# Design review: a nanobody against a Brochothrix UPF0178 protein

The target was the UPF0178 protein BTBSAS_180034 from Brochothrix, possibly a single domain of it.

Target sequence: MFNGRSYPAVTDVIVDADACPVKEEVAEIAANFNIPVVYVASYNHFSINRSGNWVYVDTMKEAADMKIVNLAKRTTLVITQDIGLASLLLAKAALVINQYGVIYDENTIDGSLERRYLAAKQRRQGVHSKGPKAFTFENRLDFKKRFVSYLETME

The site comprised the target's helical stretch from L141 to T153, neighbouring helical residues I29, N32 and F33, and loops at both chain ends, including the terminal E155.

Starting nanobody (VHH): QVQLVETGGGLVQPGGSLRLSCTASGFSISLRLMNWVRQAPGKGLEWLSGITGFLLFTYYADSVKGRFTISRDNAKNTLYLQMNSLQPDDTAVYFCARAGPPFLGFEFEYWGQGTQVTVSS

The two are predicted to dock like this:
């Protein structure tokens, strides 16, 4: 055995769909593996013509987080940009990844929470950080490469 | 029984080329991330390259990028590594493996006996 850890086989995917830039890539790739996808979004983002299995929740910020935590299983892969939600999911889900396909773990979450704290502290002190960068084609390709590799390493 | 059988190793001069093959039995590689790793004498395992079954995405370690090319033939259930511009530091036993690349924290499963590559004058 070479260095590393095994993950349980992924049986389903949950997408924290508000502001997720890769919803279509997730659907396309998961379908090839016959893995069901559930998109969790607030009613503010309701659309009649969306394909896939969508679950809509109240517009309160915590409603989507609560629904995702309740739906997630030890065999679920969750995609979210929300570091607080990711932290809650580490003990429940098989994998938690962001929009770039990067795996959250205790180390990356601790560092991300520290950066978020420092940015908030700087804003209170009148120091402004730059906003998030645009989501590029290269970011989308990187997500696809990583996501496929995670689904192919599971039993 | 799951098996991986590596072939194509040998003795080559610096600057030379070899093509390694790995034939799988007992499972299909079609939707499996497949990898090449190597072990130099007295050293630990080094991950070299990986390729997905879906969309054929490829990954390379910096040490081999530009010199090695991974490919697969799903119909023959076979993984390949084309190695060009070989140098003495590439001398090792080469293995194929299924599982993710080490930088993602995955375990490697099932590798064969390996194939020896020796690069010397």
């Amino acid at each position: 055995m070479f260095n590393g850890r095994s993950y349980p086989a992924v049986t389903d995917v949950i997408v924290d769909a508000d502001a997720c830039p890769v919803k279509e890539e997730v659907a396309e790739i998961a379908a090839n593996f016959n893995i069901p996808v559930v998109y969790v979004a607030s009613y503010n983002h309701f659309s009649i013509n969306r394909s896939g299995n969508w679950v809509y929740v109240d517009t309160m910020k915590e409603a989507a987080d609560m629904k995702i935590v309740n739906l997630a299983k030890r065999t679920t892969l969750v995609i979210t940009q929300d570091i607080g939600l990711a932290s809650l999911l580490l003990a429940k889900a098989a994998l938690v990844i962001n929009q770039y396909g990067v795996i959250y773990d205790e180390n990356t979450i601790d560092g991300s929470l520290e950066r978020r704290y420092l940015a908030a502290k700087q804003r209170r002190q009148g120091v402004h950080s730059k906003g998030p960068k645009a989501f590029t084609f290269e970011n989308r390709l990187d997500f696809k490469k990583r996501f496929v590799s995670y689904l192919e390493t599971m039993e | 029984q799951v098996q991986l059988v590596e072939t194509g190793g040998g003795l080559v001069q610096p600057g030379g080329s070899l093509r390694l093959s790995c034939t799988a039995s007992g499972f299909s590689i079609s939707l499996r991330l497949m990898n090449w790793v190597r072990q130099a004498p007295g050293k630990g395992l080094e991950w070299l390259s990986g390729i997905t079954g879906f969309l054929l995405f490829t990954y390379y370690a910096d040490s081999v990028k530009g010199r090695f090319t991974i490919s697969r033939d799903n119909a023959k259930n076979t993984l390949y590594l084309q190695m060009n511009s070989l140098q003495p530091d590439d001398t090792a036993v080469y293995f194929c493996a299924r599982a993710g690349p080490p930088f993602l924290g995955f375990e490697f499963e099932y590798w064969g006996q390996g194939t020896q590559v020796t690069v010397s004058s």

Numbering runs sequentially along each chain, not by an antibody scheme, and residues belong to the binder unless assigned to the target. All structures and binding outcomes here were computed, not measured.

## 1. F57->N, Y59->L, P102->R

This variant combined F57->N and Y59->L in CDR2 with P102->R in CDR3, and was predicted to be strongly destabilizing for binding. F57 had rested against target L141, K144, K145 and V148, and Y59 had hydrogen-bonded to the backbone of target K145. P102 had no consistent partner. The variant could not be placed reliably, plausibly because both aromatic rings were gone, though no mutation was isolated. The starting design was retained.

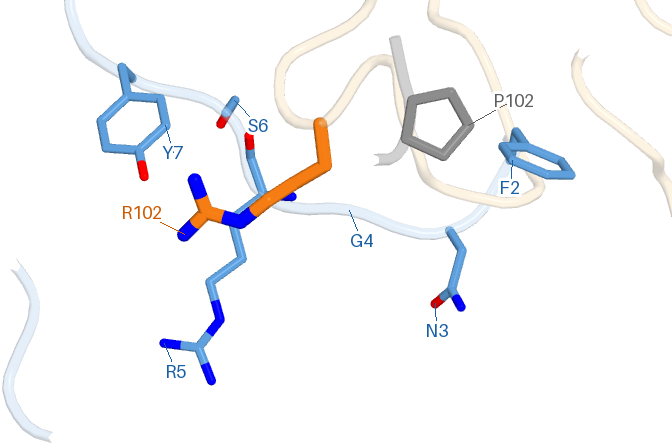
P102->R near target F2 to Y7, overlaid on the earlier pose, with the old side chain gray, the new one orange and target residues blue. In every panel, a dashed line is a polar contact in that particular model; the text follows the consensus of the predictions, so the two can differ.

## 2. R32->K, E107->D, E109->H

Taken together, R32->K in CDR1 and E107->D and E109->H in CDR3 gave tighter predicted binding than the start. K32 exchanged the salt bridge to target E155 for hydrogen bonds to the backbone of target M154 and E155. D107 bonded to the backbone of target G4, whereas E107 had only grazed target R5. H109 removed a negative charge beside target E155. Relieving that repulsion may have helped, but the contributions could not be separated. All three mutations were carried forward.

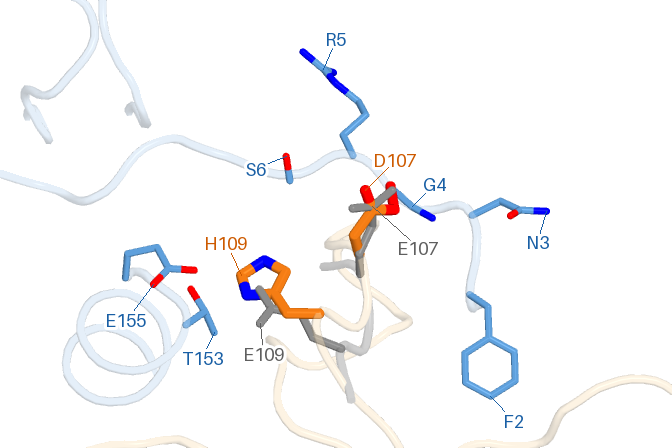
E107->D and E109->H with target G4, R5, T153 and E155.

## 3. P101->L, F106->I, F108->H

According to the prediction, the CDR3 mutations P101->L, F106->I and F108->H left the binder about as good at holding the target. L101, like the proline, made only glancing contact. I106 kept target Y7 and added target T153. H108 gave up target F2, which P102 picked up. Gains and losses may have cancelled, and the mutations were not kept.

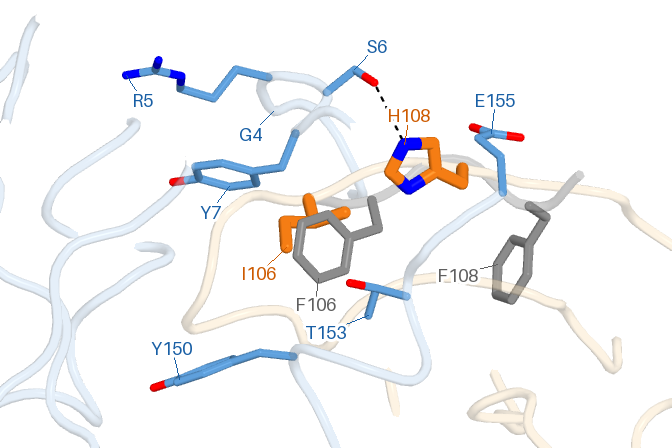
F106->I and F108->H with target Y7, Y150, T153 and E155.

## 4. K32->R, L33->R, F54->L

With K32->R and L33->R in CDR1 and F54->L in CDR2, the modelled interaction suffered badly. The backbones of L33 and F54 had both hydrogen-bonded to target E152, and the F54 ring had lain against target I29, N32, F33 and V148. No dependable complex emerged. Arginine had already occupied position 32 in the start, making the other two mutations likelier causes. None was kept.

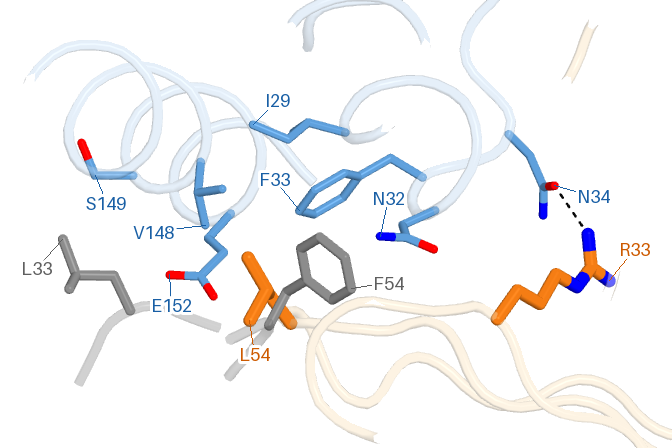
F54->L and L33->R with target I29, F33, V148, S149 and E152.

## 5. F54->V

The single mutation F54->V was predicted to stabilize binding. Valine kept target N32, F33 and V148 and the backbone hydrogen bond to target E152, but no longer reached target I29. The pose shifted: K32 gained a salt bridge to target E155, while L45 lost target F2 and T52 lost target S149 and E152. The smaller side chain may have let the binder settle more favorably despite those losses. This became the best design so far.

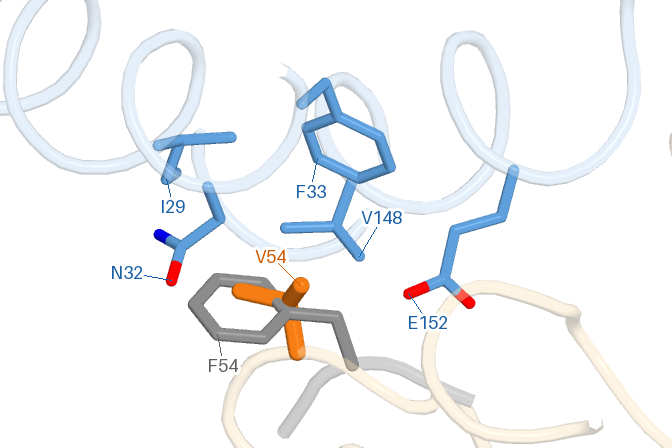
F54->V with target I29, N32, F33, V148 and E152.

## 6. P101->G

Taken alone, P101->G in CDR3 was expected to give tighter binding than the best design so far. Proline had simply leaned on target T153, whereas glycine hydrogen-bonded to it, including backbone to backbone. Y59 also gained contact with target K145. Glycine has the amide hydrogen and flexibility that proline lacks, which probably allowed the new bonding. The mutation was carried forward.

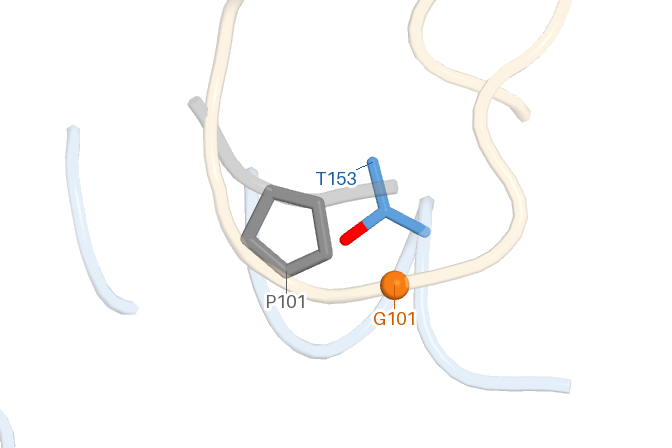
P101->G beside target T153, with the old binder overlaid on the new pose.

## 7. K32->N

According to the prediction, K32->N made the binder far worse at holding the target. Lysine had formed a salt bridge with target E155, and the variant had no trustworthy placement. Asparagine is shorter and neutral, so this part of CDR1 probably needed a long, positive side chain to reach the target's acidic end. K32 stayed.

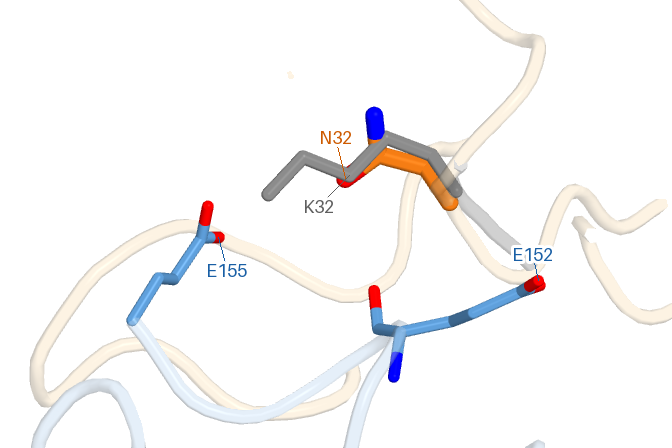
K32->N near target E152 and E155, overlaid on the earlier pose.

## 8. T52->N, Y59->Q, D107->S

Under T52->N, Y59->Q and D107->S, the computed interaction suffered heavily. T52 had sat against target V148, Y59 had both contacted and hydrogen-bonded to target K145, and D107 had only brushed target M1 and F2. The variant's pose was uncertain. Losing nonpolar surface in CDR2 was a plausible cause, though it was not tested separately. The variant was set aside.

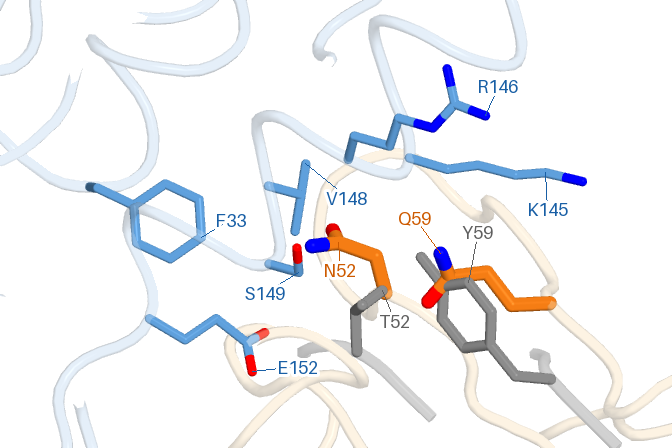
T52->N and Y59->Q with target K145, V148, S149 and E152.

## 9. P102->Y

For P102->Y in CDR3, the computed verdict was a large destabilization of binding. In the best design so far, P102 nestled among target Y7, I103, Y150 and M154. Tyrosine lost those contacts and merely skimmed target T153. Its ring may have been too bulky, or the loop may have depended on proline's rigidity. P102 was retained.

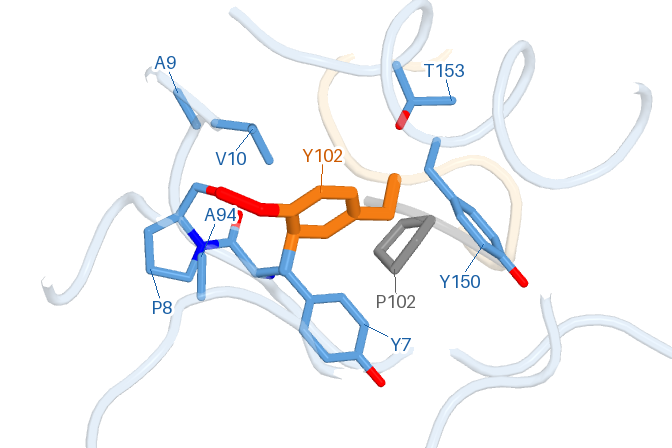
P102->Y with target Y7, Y150 and T153.

## 10. L33->R

On its own, L33->R was expected to bind much less tightly than the best design so far. Leucine had lain against target S149 and T153 while its backbone bonded to target E152. With arginine the pose moved, the bond disappeared, and only faint contact with target S149 and E152 remained. A long, charged side chain apparently fitted poorly against the helix, which might also explain variant 4. L33 stayed.

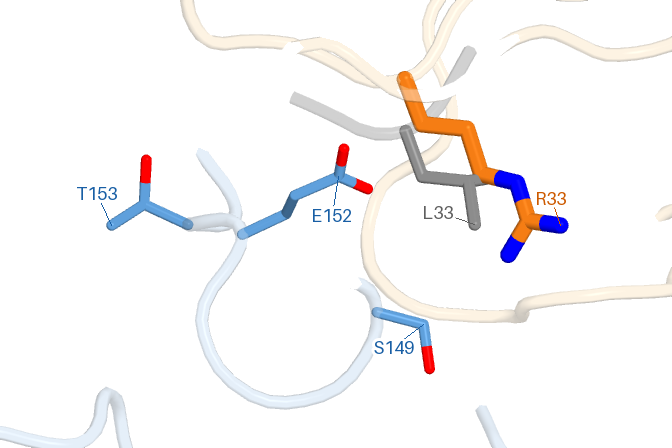
L33->R with target S149, E152 and T153.

## 11. T58->L, Y59->R, Y110->K

In the prediction, T58->L and Y59->R in CDR2 with Y110->K in CDR3 greatly weakened the binder's hold. T58 and Y110 had been marginal contacts of target K145 and E155 respectively, whereas Y59 had lain along target K145 and bonded to its backbone. No reliable pose was found. Arginine beside that lysine could have been repulsive, and every variant replacing Y59 fared badly, though always with other mutations. These were not kept.

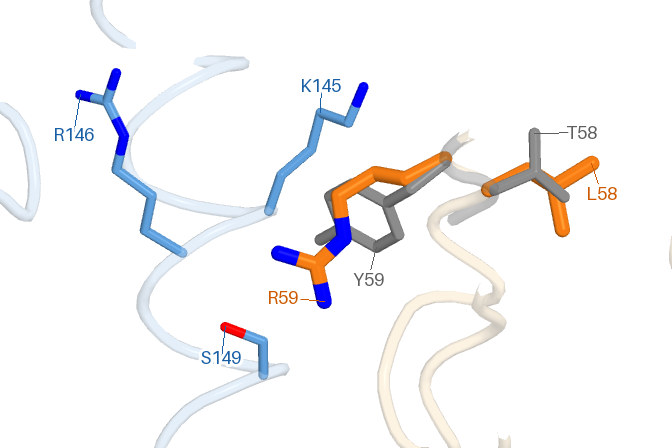
Y59->R and T58->L near target K145, R146 and S149, overlaid on the earlier pose.

## 12. F57->D

With F57->D, the predicted interaction suffered severely. The ring had covered target L141, K144, K145 and V148, and without it the binder could not be confidently positioned. Aspartate might seem a match for lysines, but their long hydrocarbon stems, together with leucine and valine, probably presented a hydrophobic patch. That reading also fitted the asparagine in variant 1. F57 was retained.

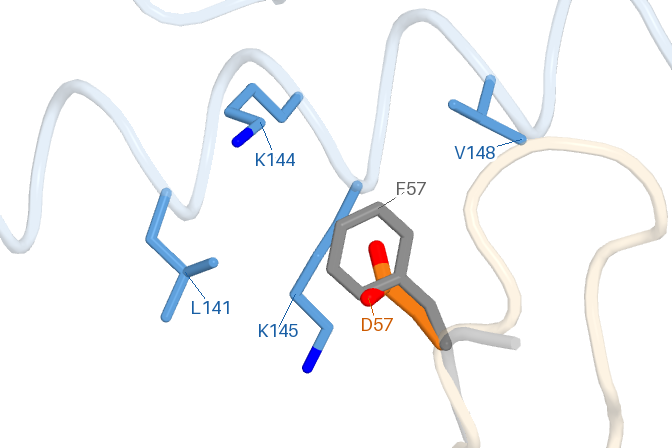
F57->D near target L141, K144, K145 and V148, overlaid on the earlier pose.

## 13. K32->R, A99->G, D107->A

Combining K32->R with the CDR3 mutations A99->G and D107->A was predicted to stabilize binding. R32 kept the salt bridge to target E155 and also lay against that residue. G99 gave up target T153 and only grazed target E155, while A107 settled on target G4. Elsewhere, L33 added contact and a backbone-to-backbone hydrogen bond with target E152, and F103 reached target S149. The loops may have seated more closely, but no single mutation could be credited. All three were carried forward.

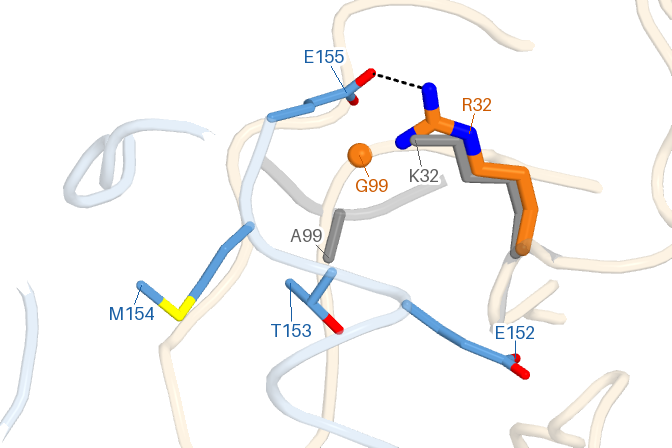
K32->R and A99->G with target E152, T153, M154 and E155.

## 14. F108->Y

By itself, F108->Y was expected to leave binding about as tight as in the best design so far. Either ring rested on target F2, and the added hydroxyl apparently contributed little. F108 stayed.

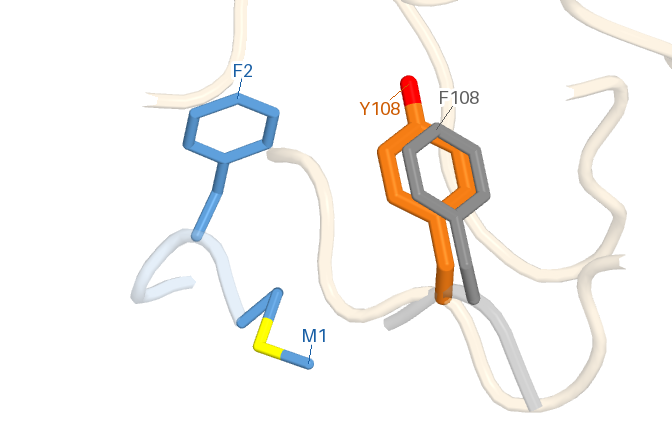
F108->Y with target M1 and F2.

## 15. V54->L, F103->L, L104->S

According to the prediction, V54->L, F103->L and L104->S made the binder much worse at holding the target. L54 kept valine's contacts and reached target I29, which L55 lost. In CDR3, L103 retained target Y150 but lost target R146 and S149. L104 had sat among target Y7, L95, Y150, T153 and M154, whereas serine only brushed target G4 and R5. Losing hydrophobic CDR3 contact seemed the likeliest cause, although no mutation was isolated. The variant was set aside.

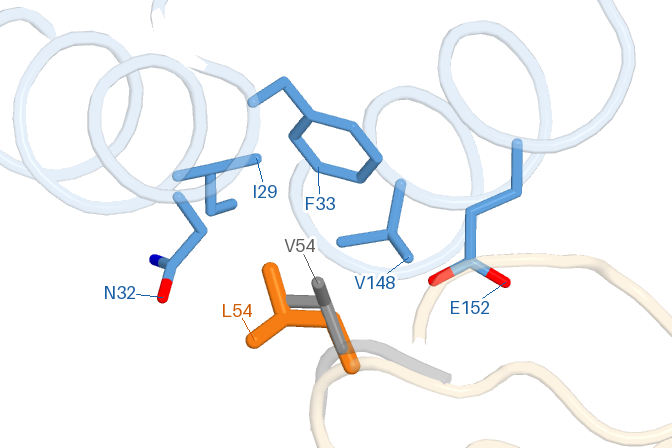
V54->L with target I29, N32, F33, V148 and E152.

## The overall best and what the predictions favored

Variant 13 was the overall best, with far better predicted binding than the start and a confidently modelled interface. Its net mutations were F54->V, A99->G, P101->G, E107->A and E109->H.

Final sequence: QVQLVETGGGLVQPGGSLRLSCTASGFSISLRLMNWVRQAPGKGLEWLSGITGVLLFTYYADSVKGRFTISRDNAKNTLYLQMNSLQPDDTAVYFCARGGGPFLGFAFHYWGQGTQVTVSS

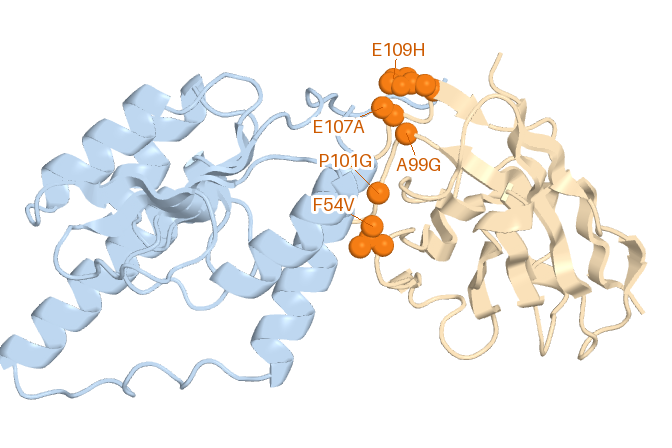
The final complex, with the target pale blue, the binder pale orange and side chains differing from the start as orange spheres.

The predictions favored hydrophobic coverage of the target's last helix and its neighbours: aromatic F57 and probably Y59 around target K145, compact V54 near target F33, L33 at target S149, and F103 and L104 around target Y150. Either phenylalanine or tyrosine at 108 suited target F2. In CDR3, glycine was preferred at 101 and proline at 102.

At the target's acidic end, they favored lysine or arginine at 32, alongside R98, pairing with target E155, and backbone hydrogen bonds from positions 33, 53 and 54 to target E152. The clearest mutations to avoid were asparagine at 32, arginine at 33, aspartate at 57 and tyrosine at 102. Combined variants argued more tentatively against an acid at 109, a small polar residue at 104 and replacing Y59.